Design review of a minibinder against trehalose 6-phosphate phosphatase

The target was trehalose 6-phosphate phosphatase from Microbacterium.

Target sequence: MGAETGGHTGRAPFPPIGDLVTRSWTPGTTDAALSAIAATPRLVVALDFDGTASPFVLDPMAARAIPEVAAQMERLSAMPDTVVAYVSGRSMHDLREITEHTDESPFALAGSHGAQYWYPGSGESDVESAAAEEDGTKEELWEAARPIIDRFDGAELEPKTFGMGVHTRAATPEVERELFAEIDALVAERFPHWRRRKGHHVLEFSSRLEGKDAAMTALRERYDATGILFAGDDVTDEDAMRVLVDGDLGVRVGEGETAAGLRVRNPQEIAQLLEALADERAARRE

Starting binder sequence: MSEFVDYQEKSKAYATGDPELIRKAQRFYYLGLLSEAEEELEKDPDNPFFQEQAALFEEFLAQL

This is the structural model for those sequences.
Amino acid sequence: MGAETGGHTGRAPFPPIGDLVTRSWTPGTTDAALSAIAATPRLVVALDFDGTASPFVLDPMAARAIPEVAAQMERLSAMPDTVVAYVSGRSMHDLREITEHTDESPFALAGSHGAQYWYPGSGESDVESAAAEEDGTKEELWEAARPIIDRFDGAELEPKTFGMGVHTRAATPEVERELFAEIDALVAERFPHWRRRKGHHVLEFSSRLEGKDAAMTALRERYDATGILFAGDDVTDEDAMRVLVDGDLGVRVGEGETAAGLRVRNPQEIAQLLEALADERAARRE
Amino acid sequence: MSEFVDYQEKSKAYATGDPELIRKAQRFYYLGLLSEAEEELEKDPDNPFFQEQAALFEEFLAQL
């Protein structure tokens, strides 16, 4: 981690704050940053859902927060000057379903990577997400790529909201190399400004990226937050981690490189961390 | 990462009620997650956390 996350009051230590290492949190122990954020005047606790509040399950729409996380979110929501939220790439409809959200629920929701919001006492509020002019449309790319992909056994086109994915898990390495080269050539010629990302057995092109960093900005502004605790388990959560500032606390679930200050292993440890947070915040506020 | 997961397309598939479209969306969901876990395993092949994740996602894919 080499980048400073930006500060309100500019008290960079020596070296910059962005050089701090991630600490693994051990349940039952104290942590100075956890204690500091527990004392913040106006707290937002924001959790990613899949892999953070909930384990992965076969049917993604059957995912549910583990009871221990749900209990601590409810407890925190009842504290003075404390807001809890779930932040997800899922649509608002799906996010309400998996969080079992009702209009009486005490927690806020940020869905569709920060394009849709629901706030207690106010209801839904959408931030309009407009498609920008691009080198071409995703449908034009699908139509050009499909005859190429169809020539290769084990290859599959995934239509995406802002682009296309090409999956090769069922293909031979030789097919994968040849197909990716042909698709790269197509995109380089006709969609040169689209973002390219390559994963294991997948090649993706997108005209846009939306991220959970927008949700951090929206929650901070809505609640005039003096501290945000954000927890998440993947790369899109790292977008949110990177925009946190002094007085905030990022928590990474699981392994992998992270901009977060703390690391926990699984949703159960998130629940334990939230319990410790709630205990310290209650003690400090009488 | 849900970098390779398209939640909006998955939501559309579920709204159709068509079991075949829903199954295909579930496949793409776990194909994306598996790709991410396997990228981490390329960096650190013996990491038990990512080995367990990849195994789980492969098990789910086998059912879809």

All structures and outcomes here were computed, and none was measured.

In terms of target binding, M1H with Q26Y was predicted to make the binder inferior to the starting sequence. His1 made no lasting contact. In helix 2, Tyr26 hydrogen-bonded to target Asp59 and lay against Pro60, both of which Gln26 had only grazed. However, the pose shifted and binder Ser2 lost hydrogen bonds to target Asp234 and Thr236, which may have outweighed that gain.

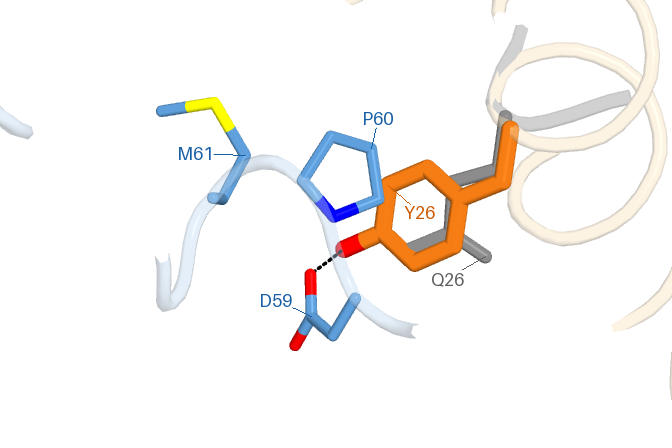
Q26Y near target Asp59, Pro60 and Met61, with the old side chain gray, the new one orange and target residues blue. Only one of the repeated predictions is pictured each time, with dashes for its possible hydrogen bonds; the text counts only contacts that most of the models share.

For Y30H with F49H, the prediction was worse binding. Binder Tyr30, in helix 2, had hydrogen-bonded to the backbone of target Val57, a bond that the shorter histidine did not make. In helix 3, His49 kept contact with target Gly254 but lost Glu255. Both smaller rings apparently reached less of the target.

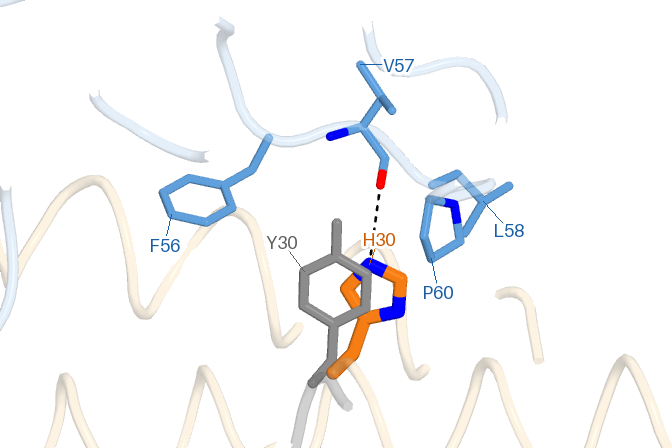
Y30H beside target Phe56, Val57, Leu58 and Pro60.

Once Q8L, Y29F and F50T were introduced, the design became a tighter binder in the model. The pose shifted, and Leu8, in the N-terminal loop, traded a hydrogen bond to the backbone of target Gly89 for contact with Lys160 and Thr161. Phe29 kept target Pro60 and added Arg90, while Thr50 gave up target Glu255 and Gly256. The gain could not be assigned to one substitution, and all three entered the parent sequence.

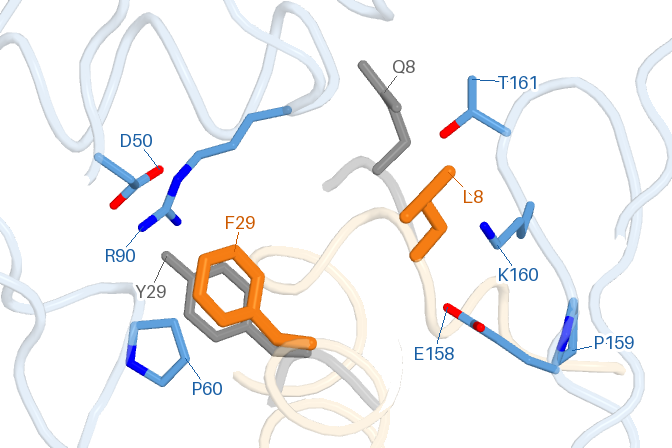
Q8L and Y29F near target Pro60, Arg90, Lys160 and Thr161, with the old binder laid onto the new pose.

The E38N and F60P variant showed greatly reduced predicted binding and could not be placed reliably on the target. In the parent sequence, Glu38 formed a salt bridge with target Arg169, and Phe60 covered target Phe56, Val57 and Leu58. Asparagine lacks the charge, while proline removes the aromatic ring and probably disrupted helix 3.

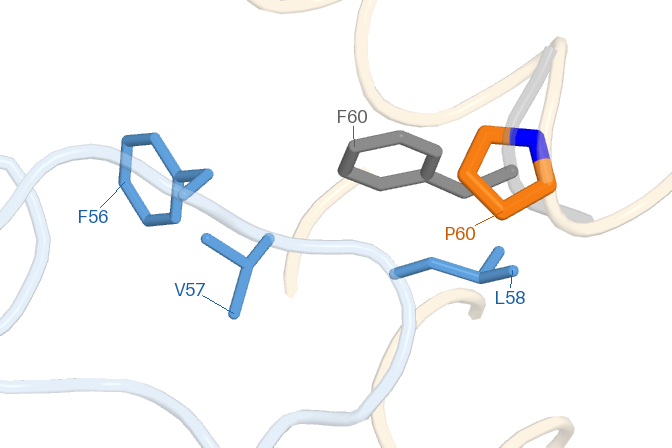
F60P near target Phe56, Val57 and Leu58, with the variant laid onto the earlier pose.

E39D with L56E presumably left the binder inferior to the parent sequence. Binder Glu39 had formed a salt bridge with target Arg197, whereas Asp39, one carbon shorter, bonded to the backbone of target His200. Binder position 56 only brushed target Phe56 with either side chain, so the lost bridge was the more visible explanation.

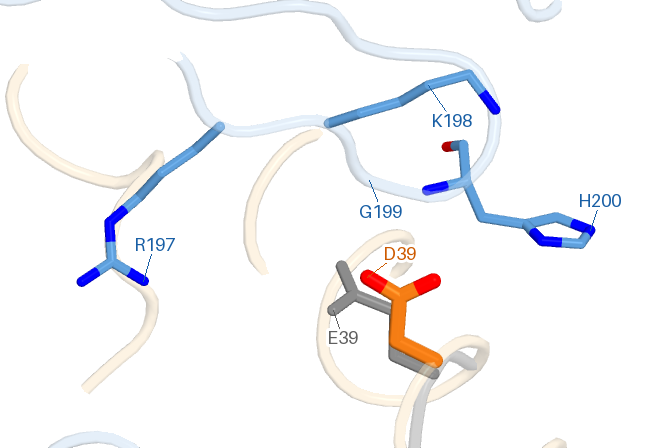
E39D beside target Arg197, Lys198, Gly199 and His200.

For E40K with L56Y, the predicted call was much worse. Reversing the charge at binder position 40, in helix 2, broke a salt bridge with target Arg252 and left the lysine against Val235. Tyr56 found no steady partner. Losing an acid opposite an arginine plausibly accounted for much of the drop.

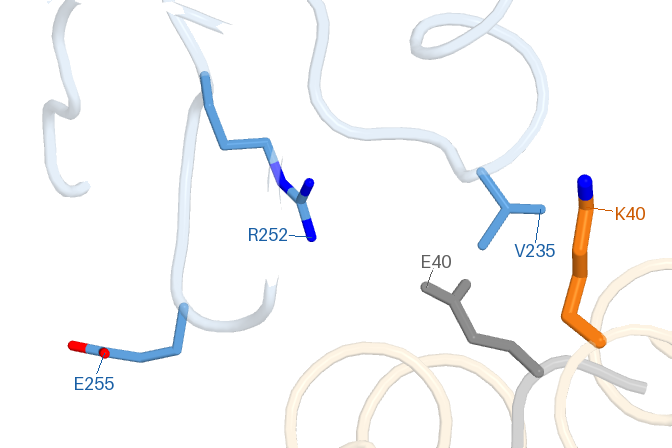
E40K near target Val235, Arg252 and Glu255.

With D6Q, E36Y and E38W, the design was expected to bind neither more tightly nor more weakly. Gln6 lost a salt bridge to target Lys138, and Trp38 lost the one to Arg169 while staying against His200. Tyr36 removed an acid from beside target Asp234 and contacted Arg197, Val235 and Thr236. Gains and losses may have cancelled, and the parent sequence was retained.

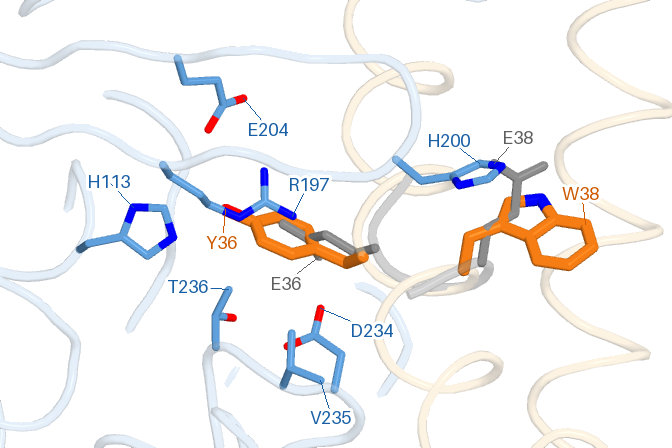
E36Y and E38W among target residues including Arg197, His200, Asp234, Val235 and Thr236.

The L34R, E39D and P48F variant showed reduced binding in the prediction. Leu34 had rested against target Arg169, and Arg34 put a positive charge beside that same arginine. Asp39 again missed the bridge to target Arg197, bonding to His200 instead. At the start of helix 3, Phe48 made less contact with target Glu255 than proline had. Any of these could have contributed.

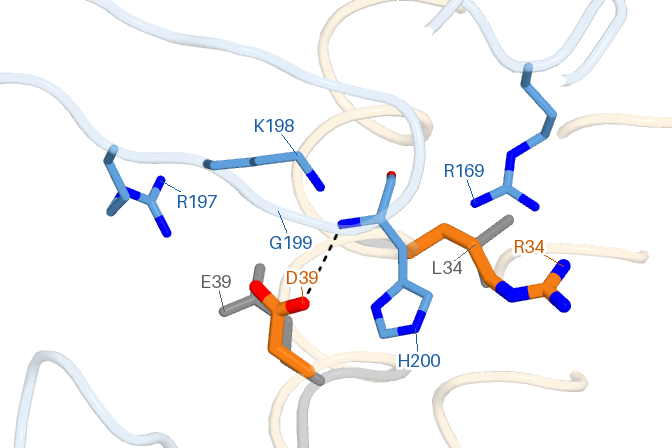
E39D and L34R near target Arg169, Arg197 and His200.

V5I with L31M was predicted to make the binder superior to the parent sequence. The substituted residues' contacts did not explain this, since Ile5 still only skimmed target Pro159 and Met31 met target His167 as leucine had. Nearby, binder Phe4 gained contact with target Glu143, and binder Asp6 exchanged its bridge to Lys138 for a hydrogen bond to Thr161, suggesting a resettled loop. Both substitutions were carried forward.

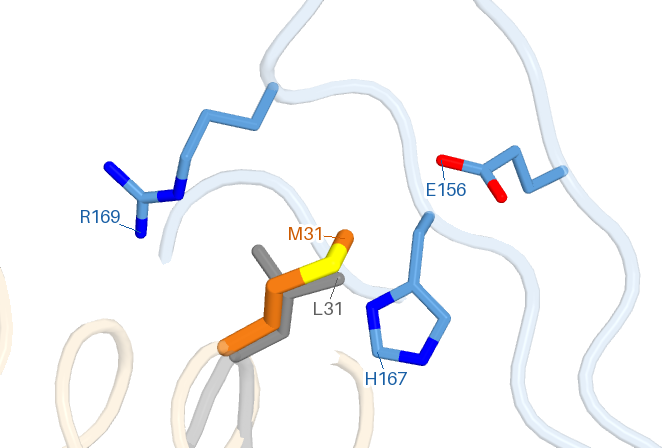
L31M near target Glu156, His167 and Arg169.

For Y7H, L56F and F60L, the computed verdict was much worse. Binder Tyr7 had lain against target Pro159 and shared a backbone hydrogen bond with it, and His7 did neither. Leu60 kept only Leu58 of the three target residues that phenylalanine had covered, while binder position 56 remained marginal. The binder seemed to have loosened at both ends.

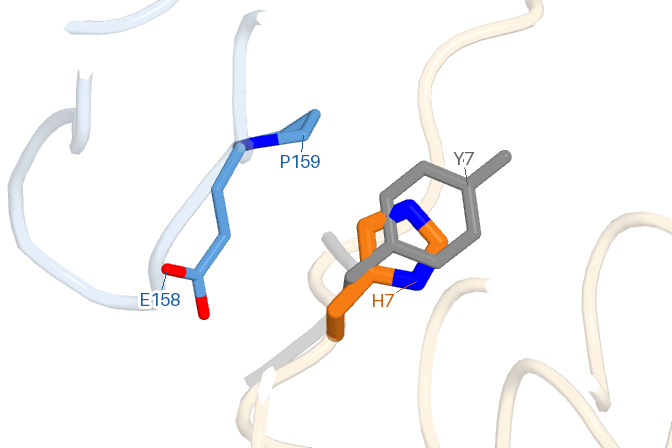
Y7H beside target Glu158 and Pro159.

Once F29H, E42Q and F57W were introduced, the design became a weaker binder by prediction. His29 kept target Pro60 but lost Arg90, perhaps because a smaller, more polar ring suited that surface less well. Gln42 preserved the hydrogen bond to target His200, and Trp57 stayed against target Phe56. Binder Glu39 also lost its bridge to target Arg197.

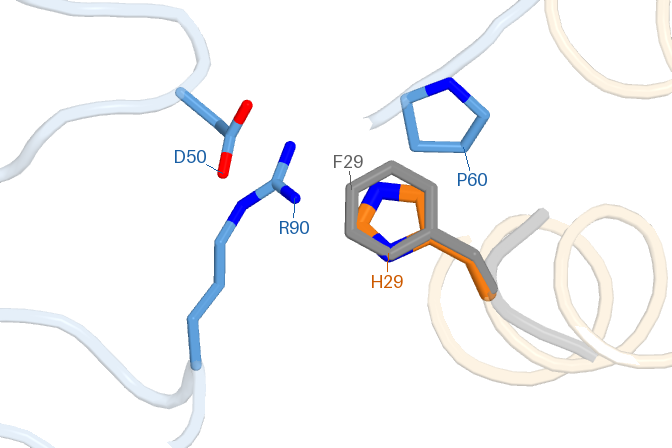
F29H near target Asp50, Pro60 and Arg90.

The K10G, F57N and L64Y variant showed sharply reduced predicted binding, with no trustworthy bound structure. In the parent sequence, Lys10 lay along target Pro60 and Met61, Phe57 met target Phe56, and Leu64 met target Leu58. Glycine removes a side chain and may have destabilized helix 1, while asparagine is a poor partner for a hydrophobic ring. The effect of Tyr64 could not be separated.

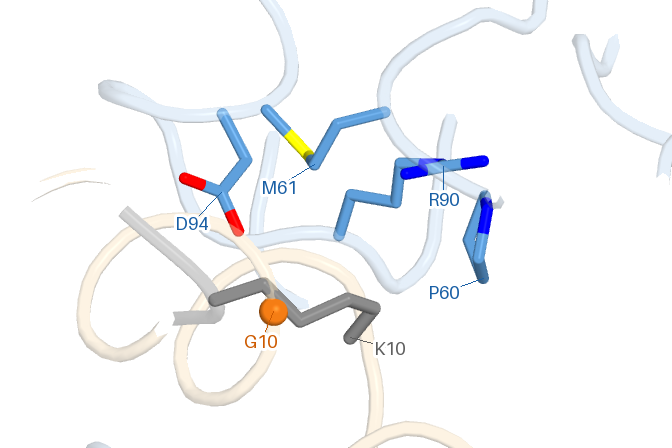
K10G near target Pro60, Met61, Arg90 and Asp94, with the variant laid onto the earlier pose.

I5V with F60W presumably made the binder far inferior to the parent sequence. Val5 remained at the fringe of target Pro159, and Trp60 touched the same three target residues as phenylalanine, so their own contacts gave no explanation. Elsewhere, binder Phe4 lost target Glu143 and Leu157, and binder Tyr7 lost its backbone bond to Pro159. Either the valine or the bulkier ring may have unseated the loop.

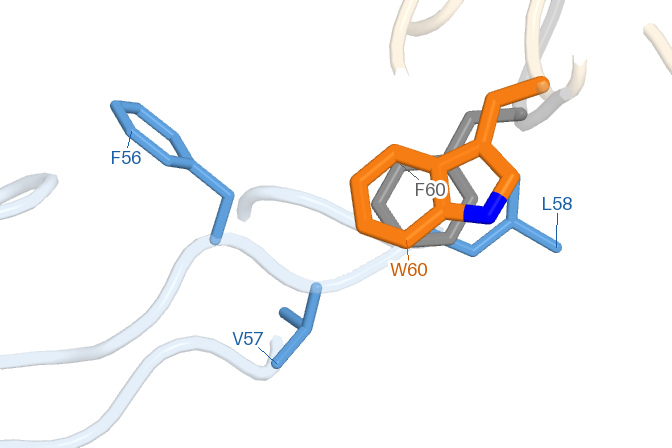
F60W against target Phe56, Val57 and Leu58.

For Y7L, F29Q and L33N, the predicted call was much worse. Leu7 let go of target Pro159, Gln29 lost target Arg90, and Asn33 scarcely reached target Phe56, which Leu33 had rested against. Binder Phe4 also came away from target Trp142, Glu143 and Arg146. The combined loss of aromatic and nonpolar contact was the likely cause.

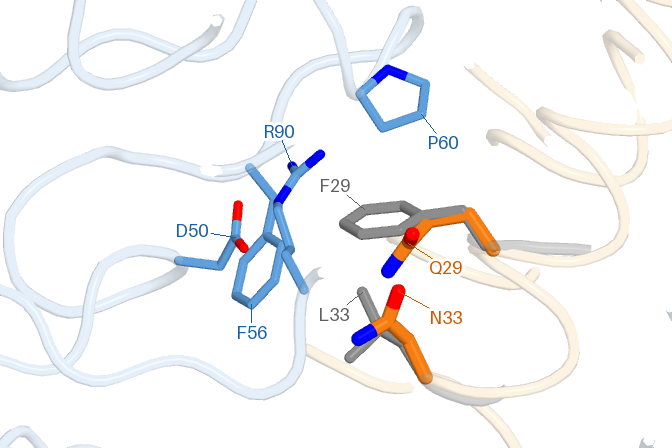
F29Q and L33N near target Asp50, Phe56, Pro60 and Arg90.

With L8E, E9I and E36R, the design became a tighter binder in the model. Glu8 kept leucine's contact with target Lys160 and added a salt bridge to it, along with hydrogen bonds to Thr161 and Ser91, despite lying near the acidic Glu158. Ile9 lost a hydrogen bond to target Ser91 but stayed against His93. Arg36 removed the acid near target Asp234 and contacted Thr236 and the like-charged Arg197. The Glu8 network was a plausible, though unisolated, source of the gain, and all three substitutions were kept.

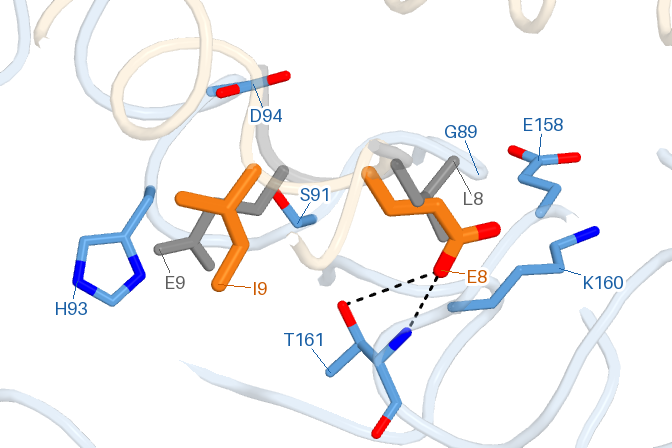
L8E and E9I among target residues including Ser91, His93, Glu158, Lys160 and Thr161.

This design was the best overall and was predicted to bind far better than the start, with a confidently modelled interface. It carried V5I, L8E, E9I, Y29F, L31M, E36R and F50T, position 8 having begun as glutamine.

Final binder sequence: MSEFIDYEIKSKAYATGDPELIRKAQRFFYMGLLSRAEEELEKDPDNPFTQEQAALFEEFLAQL

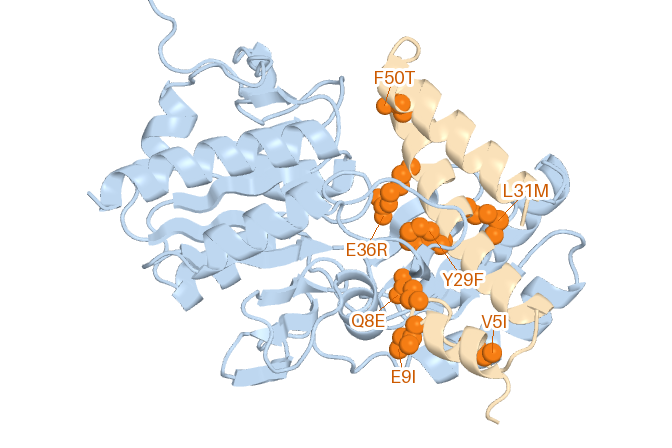
The final complex, with the target pale blue, the binder pale orange and side chains that differ from the start shown as orange spheres.

The predictions favored the following features, although every comparison involved several substitutions. In the binder's N-terminal loop, they favored Phe4 against target Trp142 and its neighbors, Tyr7 on target Pro159, and acids at positions 6 and 8 facing target Lys160 and Thr161. The target's largely nonpolar stretch from Phe56 to Met61 was best served by binder Phe29, Tyr30, Leu33, Phe57 and Phe60, with Lys10 alongside. Along helix 2, glutamates at 39 and 40 suited target Arg197 and Arg252. Binder Glu38 paired with target Arg169, although one design lost that bridge without a net predicted cost.

The predictions disfavored designs that shortened Glu39, put positive charge at binder position 34 or 40, or placed smaller or more polar residues in the nonpolar contacts. Every design that replaced Tyr7 or Phe60 was predicted to bind much worse, even with tryptophan at 60, so both are best kept.